The target was a BolA-family transcriptional regulator from Roseibium hamelinense.

Target sequence: MSVKKTIETKLQEQFAPVHLNVIDESENHRGHGGWREGGETHFRVQIASTAFDGMSRVNRHRAINDVLAQELQDGVHALAIEARSPDEPDTRIR

Starting antibody Fv, with the heavy chain (HC) and light chain (LC) each numbered sequentially: VH: QVQLVQSGAEVKKPGSSVKVSCKASGGSFSSSNIIWVRQAPGQGLEWMGRILTGIDSANYAQKFQGRVTITADKSTTTAYMELSSLRSEDTAVYYCARLRPGYLTGTILDWGQGTLVTVSS VL: DIQMTQSPSTLSASVGDRVTITCRASQSVEEYVAWYQQKPGKAPKLLIYKASNLESGVPSRFSGSGSGTEFTLTISSLQPDDFATYYCQQLLKSPLTFGQGTKLEIK

Folding the sequences together gives this model.
């Protein structure tokens, strides 16, 4: 199972999101530290869930990092996290 | 499909506390989003709070802040709701429910059978 | 908190009737509304999720519609099993509030 699919599965299980998009951005980092041939080293996570209601941005990031700790240990070098409550604006469209 | 089985009915005196259990089976408990809802006799449904069992993070409705504590025990796959300083108006059926895991399922609840708590002097 | 207001509070109808129950949110909840049926002594049973999606195993006479602040649950031809209390719930923002309920009674 791909690293992307593993990330998607784990986030769906814990947060039951209304929106989830996991993007492999590894090509943007070709030739830099942490990059490897074959990709799957740099991801963007866009997620909307009521699980984040009442959480600070720091705690949302911490929650997602905790869920994905194994992937961060194994080969994922960086996560760009865009975590929102469903009632918050989607910053991708702004 | 996750099954949620709650503890039995309780009779409590005013000023005491109650702790209702909600045991999950047939699914992953360590990554569950469990909510608690109550219903007074003849009344509607009232959301109390939620726990993310994977990271042990709880959040409460403002009305219950300071009186409710929601916890989880991963080793027994059981969530708990404790309500303190009980009053007669806390007489209700207490439900646990789980947000069904998966994309877009954050709008779907699977319910436990309910636990009647009666508060009387 | 987002208030959900149902109307009517009580509805009397006969087998075979078409009934409509409405739910209004105090602010937009987009499409994040669920509808439940509840019979005495039982947990609520999901009928409709995300405003208009029929839950598996629910008869097709049930339908939901709406977005934003106005939502409806429709039963196209009432059956004896449909006499119950119905609740809407918003799932946009915690606390995930419910409407006060609509009791559907046999005329």
């Amino acid at each position: 199972m791909s690293v992307k699919k593993t990330i998607e599965t784990k986030l769906q299980e814990q947060f039951a999101p209304v929106h989830l998009n996991v993007i492999d951005e590894s090509e943007n980092h070709r030739g830099h530290g942490g990059w490897r041939e074959g990709g799957e080293t740099h991801f963007r996570v866009q997620i909307a869930s009521t699980a984040f209601d009442g959480m600070s941005r720091v705690n949302r990031h911490r929650a997602i990092n905790d869920v994905l700790a194994q992937e961060l240990q194994d080969g994922v070098h960086a996560l760009a996290i865009e975590a929102r409550s469903p009632d918050e604006p989607d910053t991708r469209i702004r | 499909q996750v099954q949620l089985v709650q503890s039995g009915a309780e009779v409590k005196k005013p000023g005491s506390s109650v702790k209702v259990s909600c045991k999950a089976s047939g699914g992953s408990f360590s990554s569950s989003n469990i909510i608690w809802v109550r219903q007074a006799p003849g009344q509607g449904l009232e959301w109390m709070g939620r726990i993310l069992t994977g990271i042990d993070s709880a959040n409460y409705a403002q009305k219950f802040q300071g009186r409710v504590t929601i916890t989880a025990d991963k080793s027994t796959t059981t969530a708990y709701m404790e309500l303190s300083s009980l009053r007669s108006e806390d007489t209700a059926v207490y439900y646990c429910a789980r947000l069904r895991p998966g994309y877009l399922t954050g709008t779907i609840l699977d319910w436990g059978q309910g636990t009647l708590v009666t508060v009387s002097s | 908190d987002i208030q959900m207001t149902q109307s009517p509070s009580t509805l009397s109808a006969s087998v075979g009737d078409r009934v409509t129950i409405t739910c209004r949110a105090s602010q937009s909840v987009e499409e994040y509304v669920a509808w439940y049926q509840q019979k005495p002594g039982k947990a609520p049973k999901l009928l409709i999720y995300k405003a208009s999606n029929l839950e598996s195993g629910v008869p097709s006479r049930f339908s939901g519609s709406g977005s934003g602040t106005e939502f409806t649950l429709t039963i196209s031809s009432l059956q004896p099993d449909d006499f119950a209390t119905y609740y809407c719930q918003q799932l946009l923002k915690s606390p995930l509030t419910f409407g006060q309920g609509t009791k559907l009674e046999i005329k």

All structures and effects described here were predicted by a model and have not been verified by experiment.

The first step, LC Y32R in CDR-L1, was predicted to weaken binding. Arginine kept the tyrosine's contact with the target's Val18 and added a hydrogen bond to its backbone. Other polar contacts appeared, but HC Leu104 left the target's Val18 and LC Leu92 left its Pro86, so lost packing may have outweighed the gains.

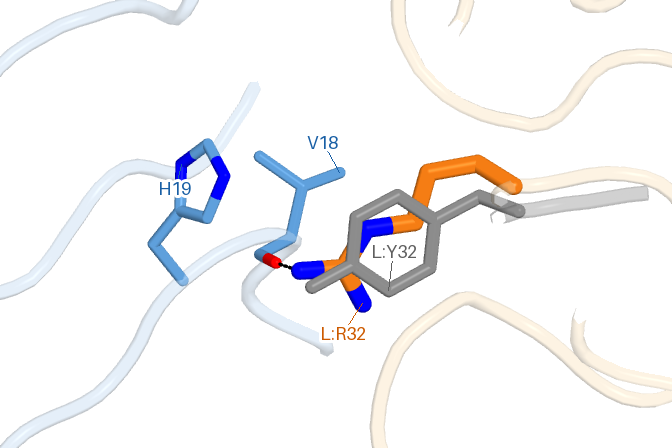
LC Y32R near target Val18 and His19, with the old side chain in gray, the new one in orange and target residues in blue. Each close-up shows one of several predicted models, with close polar atoms joined by dashes; the text goes by what most predictions agree on, which may be fewer bonds.

HC S30Q, S31E and I55Y together made the design much less likely to bind, by the model. In CDR-H1, position 30 still only grazed the target's Gln14, while position 31 shifted from its Glu13 to Gln14. In CDR-H2, Tyr55 kept the contact with target Ala63 and added Met55. Repulsion between HC Glu31 and target Glu13 was plausible, but no mutation was isolated.

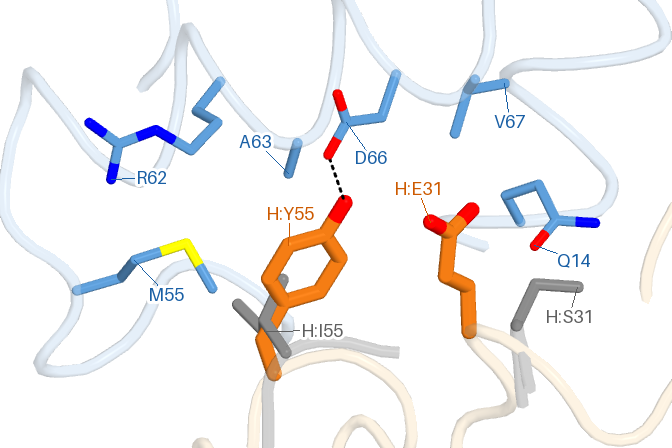
HC I55Y and S31E amid target Gln14, Met55 and Ala63.

Combining HC S31G, HC L104Y and LC K93S was predicted to be strongly deleterious. The original residues had touched the target's Glu13, Val18 and Asp87, respectively, and serine could not replace the lysine's salt bridge. The model could not place this variant reliably, leaving each mutation's share unknown.

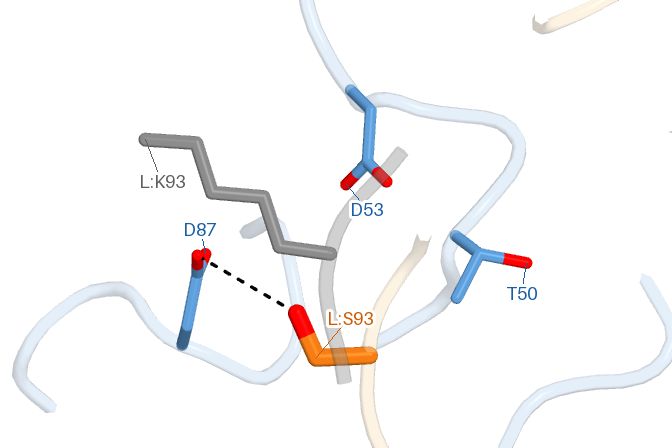
LC K93S with target Thr50, Asp53 and Asp87.

HC G106E, in CDR-H3, was predicted to weaken binding sharply. Glycine had lightly brushed the target's Ala16, Pro17 and Val18, and the variant had no dependable pose. A long, charged side chain probably fitted poorly against this nonpolar stretch.

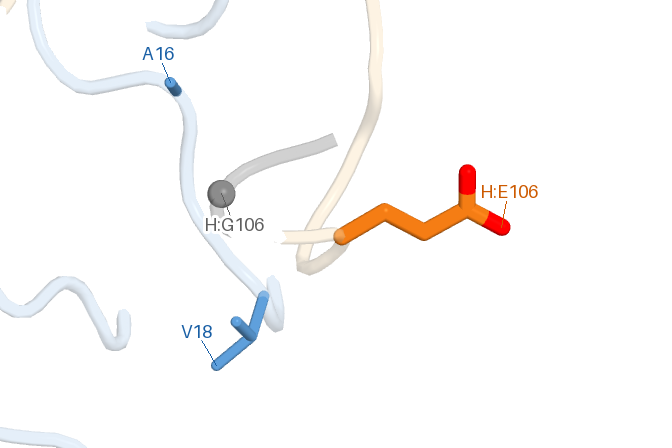
HC G106E overlaid on the earlier pose, beside target Ala16 and Val18.

HC L52M, in CDR-H2, was predicted to be neutral. Methionine lay against the target's Phe15 and Ala51 as leucine had, suggesting that either hydrophobic side chain suited this patch. HC Asn33 gained a hydrogen bond to the backbone of target Gln14 without evident benefit, and leucine was retained.

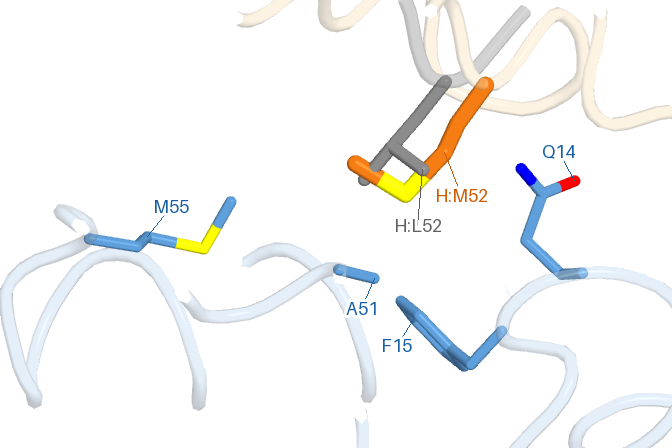
HC L52M beside target Phe15 and Ala51.

With HC S57Q, N59R and P101K, the model rated binding far less likely. In CDR-H2, Ser57 had skimmed the target's Met55 and Asn59 had hydrogen-bonded to the backbone of its Asp53. Pro101 in CDR-H3 had rested on target Glu13. Lengthening all of these side chains may have crowded the interface, but no reliable complex emerged to show it.

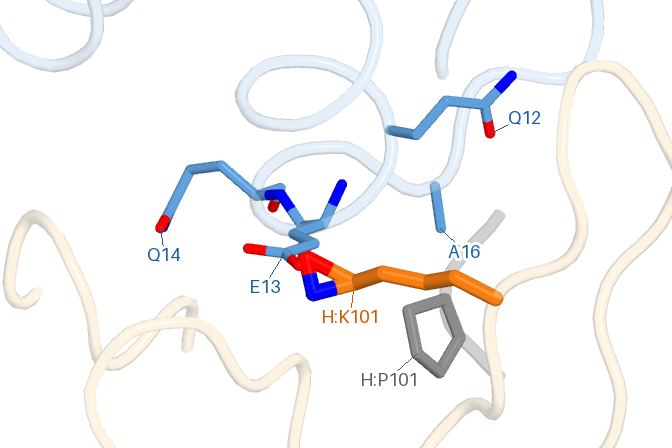
HC P101K near target Gln12, Glu13, Gln14 and Ala16.

LC L96Q, in CDR-L3, was predicted to be highly deleterious. Leucine had leaned on the target's Thr50, whereas glutamine found no stable partner. Distant contacts also went, including the backbone hydrogen bond from HC Gly54 to target Gln14. Position 96 commonly lies where the antibody chains meet, so a polar residue may have unsettled the loops of both.

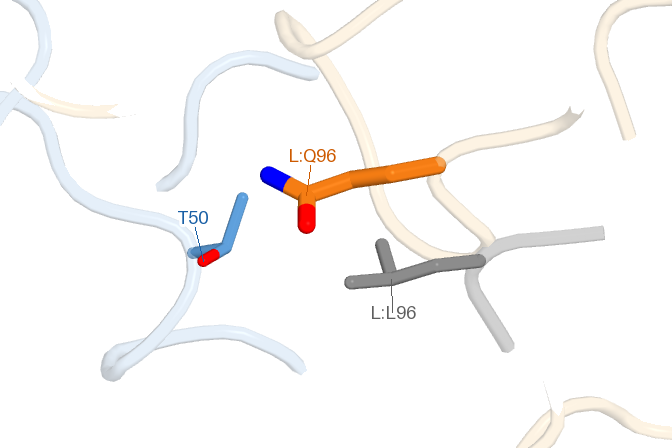
LC L96Q beside target Thr50.

A step joining HC R50T and I55T in CDR-H2 with LC Y32I was predicted to weaken binding greatly. The original side chains had covered the target's Ala51, Ala63 and Val18, respectively. Each replacement was smaller and may have left a gap, though the pose was too uncertain to tell.

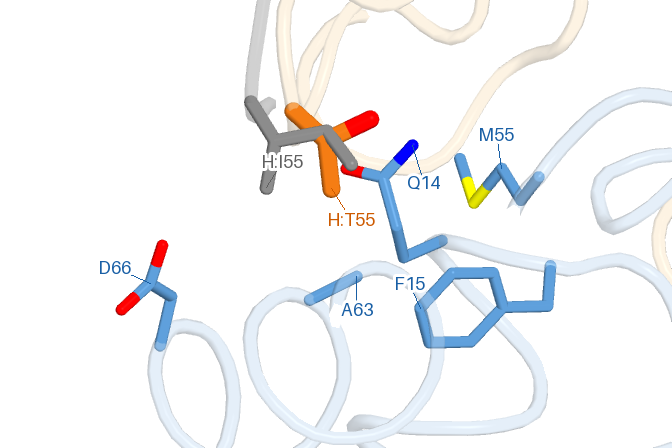
HC I55T overlaid on the earlier pose, near target Phe15, Met55 and Ala63.

LC K93Y, in CDR-L3, left the design less likely to bind, by the model. Tyrosine lay against the target's Pro86 and Asp87 but gave up the salt bridge to Asp87, and neighbouring LC Ser94 lost its backbone hydrogen bond to target Asp53. These acidic loops appeared to prefer a positive charge to extra aromatic packing.

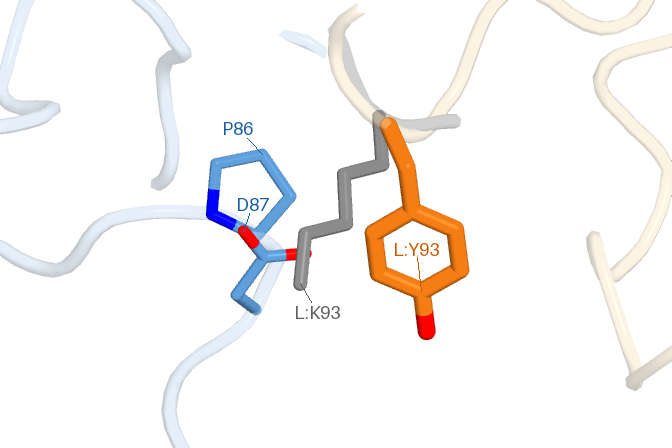
LC K93Y beside target Pro86 and Asp87.

HC S57N was predicted to strengthen binding, and this variant replaced the starting sequence as the best design so far. Like serine, asparagine made only glancing contact with the target's Met55, so the contacts did not explain the gain.

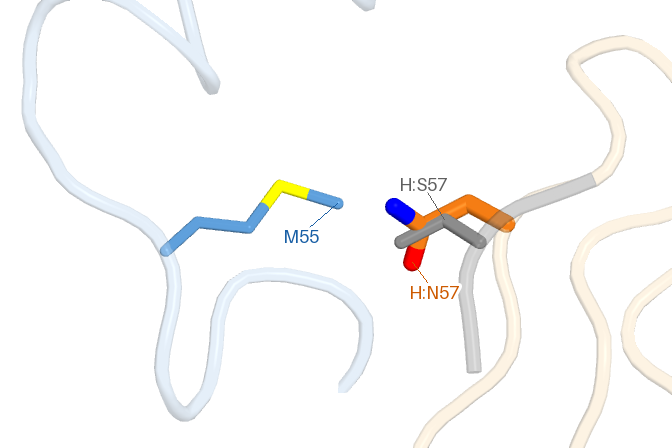
HC S57N beside target Met55.

HC G102I, in CDR-H3, had a large deleterious effect in the model. Glycine had just reached the target's Gln12, while isoleucine held no lasting contact. Nearby residues gained packing, but HC Gly54 lost its hydrogen bond to target Gln14 and LC Leu92 left target Asp87. The loop may have needed glycine's flexibility or small size.

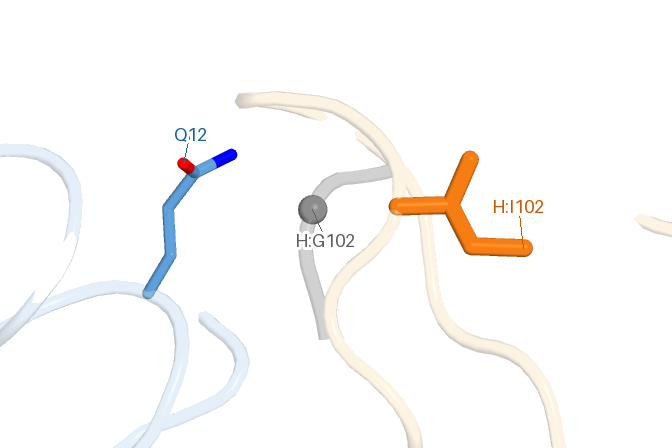
HC G102I near target Gln12.

HC S31R was predicted to be beneficial and was carried forward in the best design so far. Serine had touched Glu13 and Gln14 on a target helix. Arginine kept those contacts, extended to Lys10 and formed a salt bridge with Glu13. The added reach and charge pairing apparently outweighed its closeness to the positive Lys10.

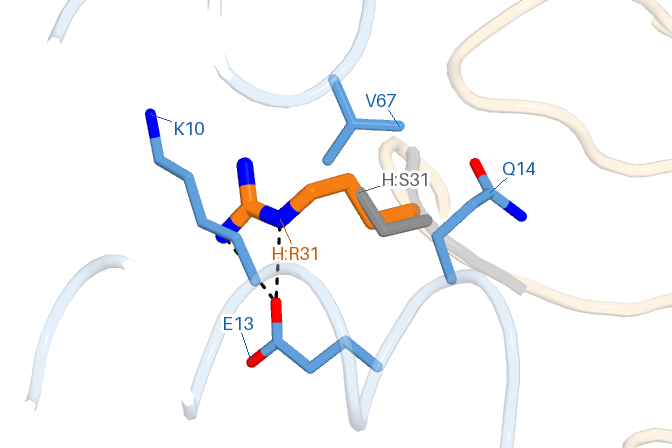
HC S31R with target Lys10, Glu13 and Gln14.

HC R31G made binding much less likely, by the model, which found no trustworthy pose. Glycine offered neither the salt bridge to the target's Glu13 nor a side chain to lay along the helix. It may also have loosened CDR-H1.

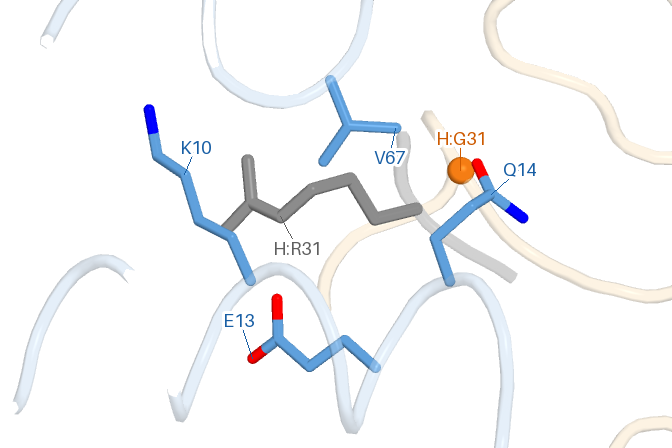
HC R31G overlaid on the earlier pose, near target Lys10, Glu13 and Gln14.

HC L52A with LC L92N and S94Y was predicted to weaken binding severely. HC Leu52 had covered the target's Phe15 and Ala51. In CDR-L3, Leu92 had met target Pro86 and Asp87, and Ser94 had hydrogen-bonded to target Asp53. Reduced hydrophobic surface or a bulky ring at position 94 could have been responsible, but the variant could not be placed with confidence.

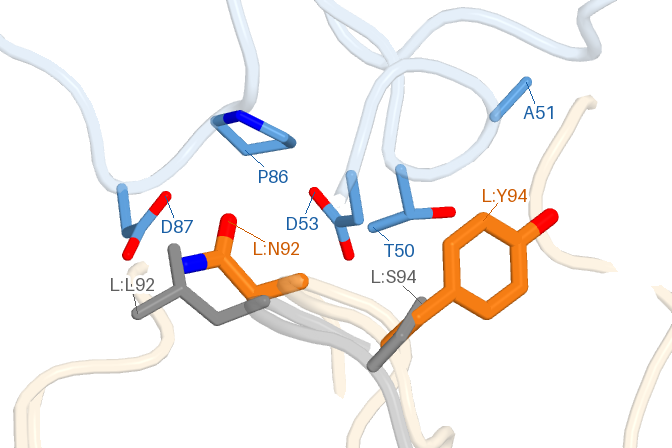
LC S94Y and L92N overlaid on the earlier pose, near target Asp53, Pro86 and Asp87.

HC R31K was predicted to be strongly deleterious. Lysine preserved the salt bridge to the target's Glu13 but no longer lay along Lys10 and Gln14. The backbone hydrogen bonds from HC Ser32 and Gly54 to target Gln14 disappeared, as did the contact of LC Leu96 with target Thr50. Charge alone seemed insufficient, and arginine's broader tip may have helped seat the loops.

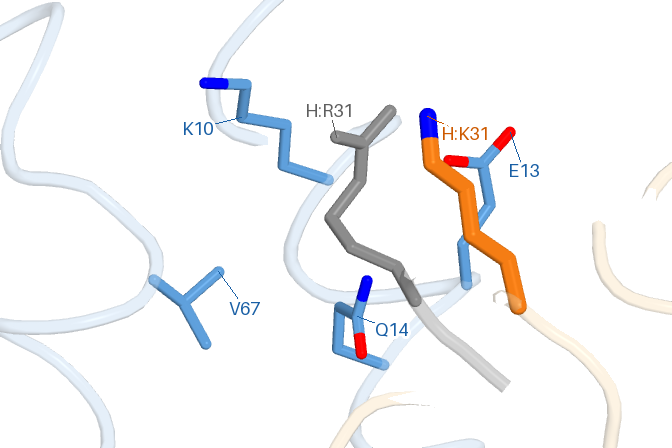
HC R31K with target Lys10, Glu13 and Gln14.

The combination of HC L52Q, HC L99F and LC L96F was far less likely to bind, by the model. It put a polar group where HC Leu52 had met the target's Phe15 and Ala51. It also enlarged HC Leu99 in CDR-H3, which had grazed target Ala16, and LC Leu96, which had touched target Thr50. With no credible pose, mismatched polarity and crowding could not be told apart.

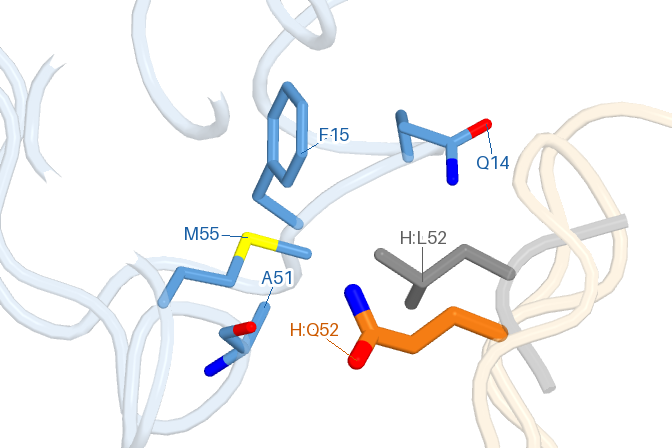
HC L52Q near target Phe15 and Ala51.

HC Y103V with LC L92Y and S94T was predicted to strengthen binding, and all were kept in the best design so far. In CDR-H3, Tyr103 had only brushed the target's Pro17, whereas valine settled against Val18 on a target strand. LC Tyr92 retained the contacts with target Pro86 and Asp87, and LC Thr94 preserved the hydrogen bonds to target Asp53, although LC Leu96 left target Thr50. The new hydrophobic contact may have helped, but no single mutation could be credited.

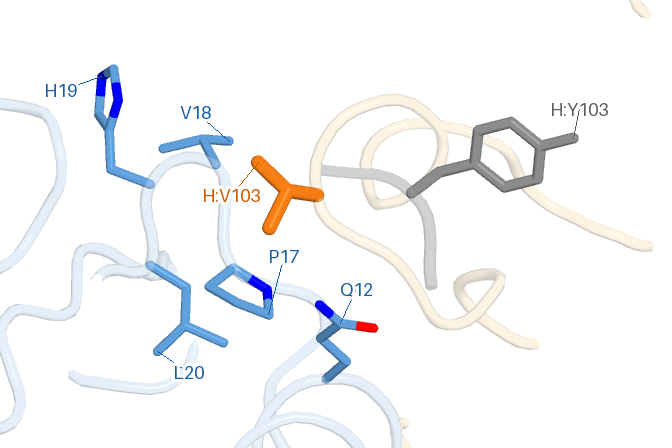
HC Y103V near target Pro17, Val18 and His19.

HC G106S left predicted binding about the same and was not kept. Where glycine had skimmed the target's Ala16, serine touched Ala16 and Val18 and hydrogen-bonded to the backbone of Pro17. Unlike glutamate, this small side chain seemed to fit, though its extra contacts brought no clear advantage.

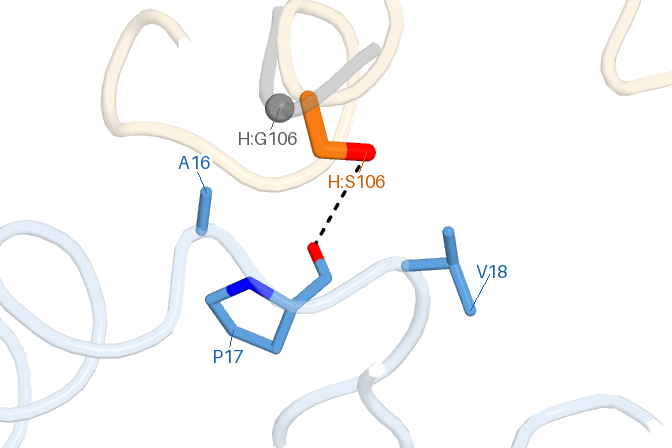
HC G106S beside target Ala16, Pro17 and Val18.

The best design overall carried HC S31R, S57N and Y103V with LC L92Y and S94T. By the model, it was far more likely to bind than the starting design, and its interface was confidently predicted.

Final sequence: VH: QVQLVQSGAEVKKPGSSVKVSCKASGGSFSRSNIIWVRQAPGQGLEWMGRILTGIDNANYAQKFQGRVTITADKSTTTAYMELSSLRSEDTAVYYCARLRPGVLTGTILDWGQGTLVTVSS VL: DIQMTQSPSTLSASVGDRVTITCRASQSVEEYVAWYQQKPGKAPKLLIYKASNLESGVPSRFSGSGSGTEFTLTISSLQPDDFATYYCQQLYKTPLTFGQGTKLEIK

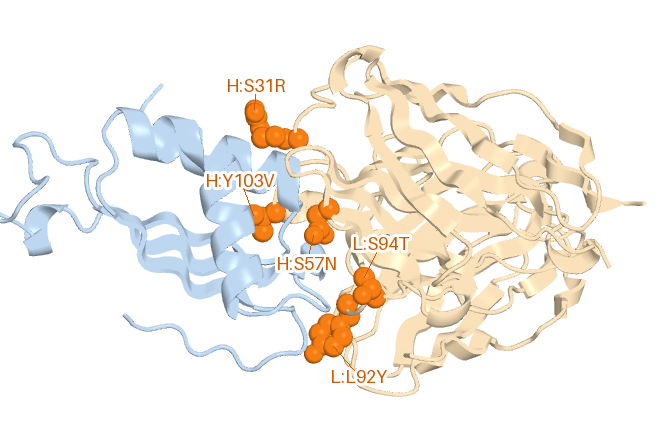
The final complex, with the target in pale blue, the binder in pale orange and the mutated side chains as orange spheres.

Against the target's helix at Lys10, Glu13 and Gln14, the predictions favored arginine specifically at HC 31, with backbone hydrogen bonds from HC Ser32 and Gly54 to Gln14. At the target's acidic loops, they favored a positive charge at LC 93 for Asp87 and a small hydroxyl-bearing residue at LC 94 for Asp53, whose backbone was also held by HC Asn59. Leucine or tyrosine at LC 92 covered target Pro86.

Nonpolar target surfaces were matched by leucine or methionine at HC 52 for Phe15 and Ala51, isoleucine at HC 55 for Ala63, and HC Val103 with LC Tyr32 for Val18. Asparagine was preferred to serine at HC 57 for no visible reason. The predictions disfavored lysine or glycine at HC 31, a bulky residue at HC 102, a long acidic one at HC 106, a polar one at LC 96, arginine at LC 32, and trading the charge at LC 93 for a ring. Added contacts did not help when existing ones were lost elsewhere.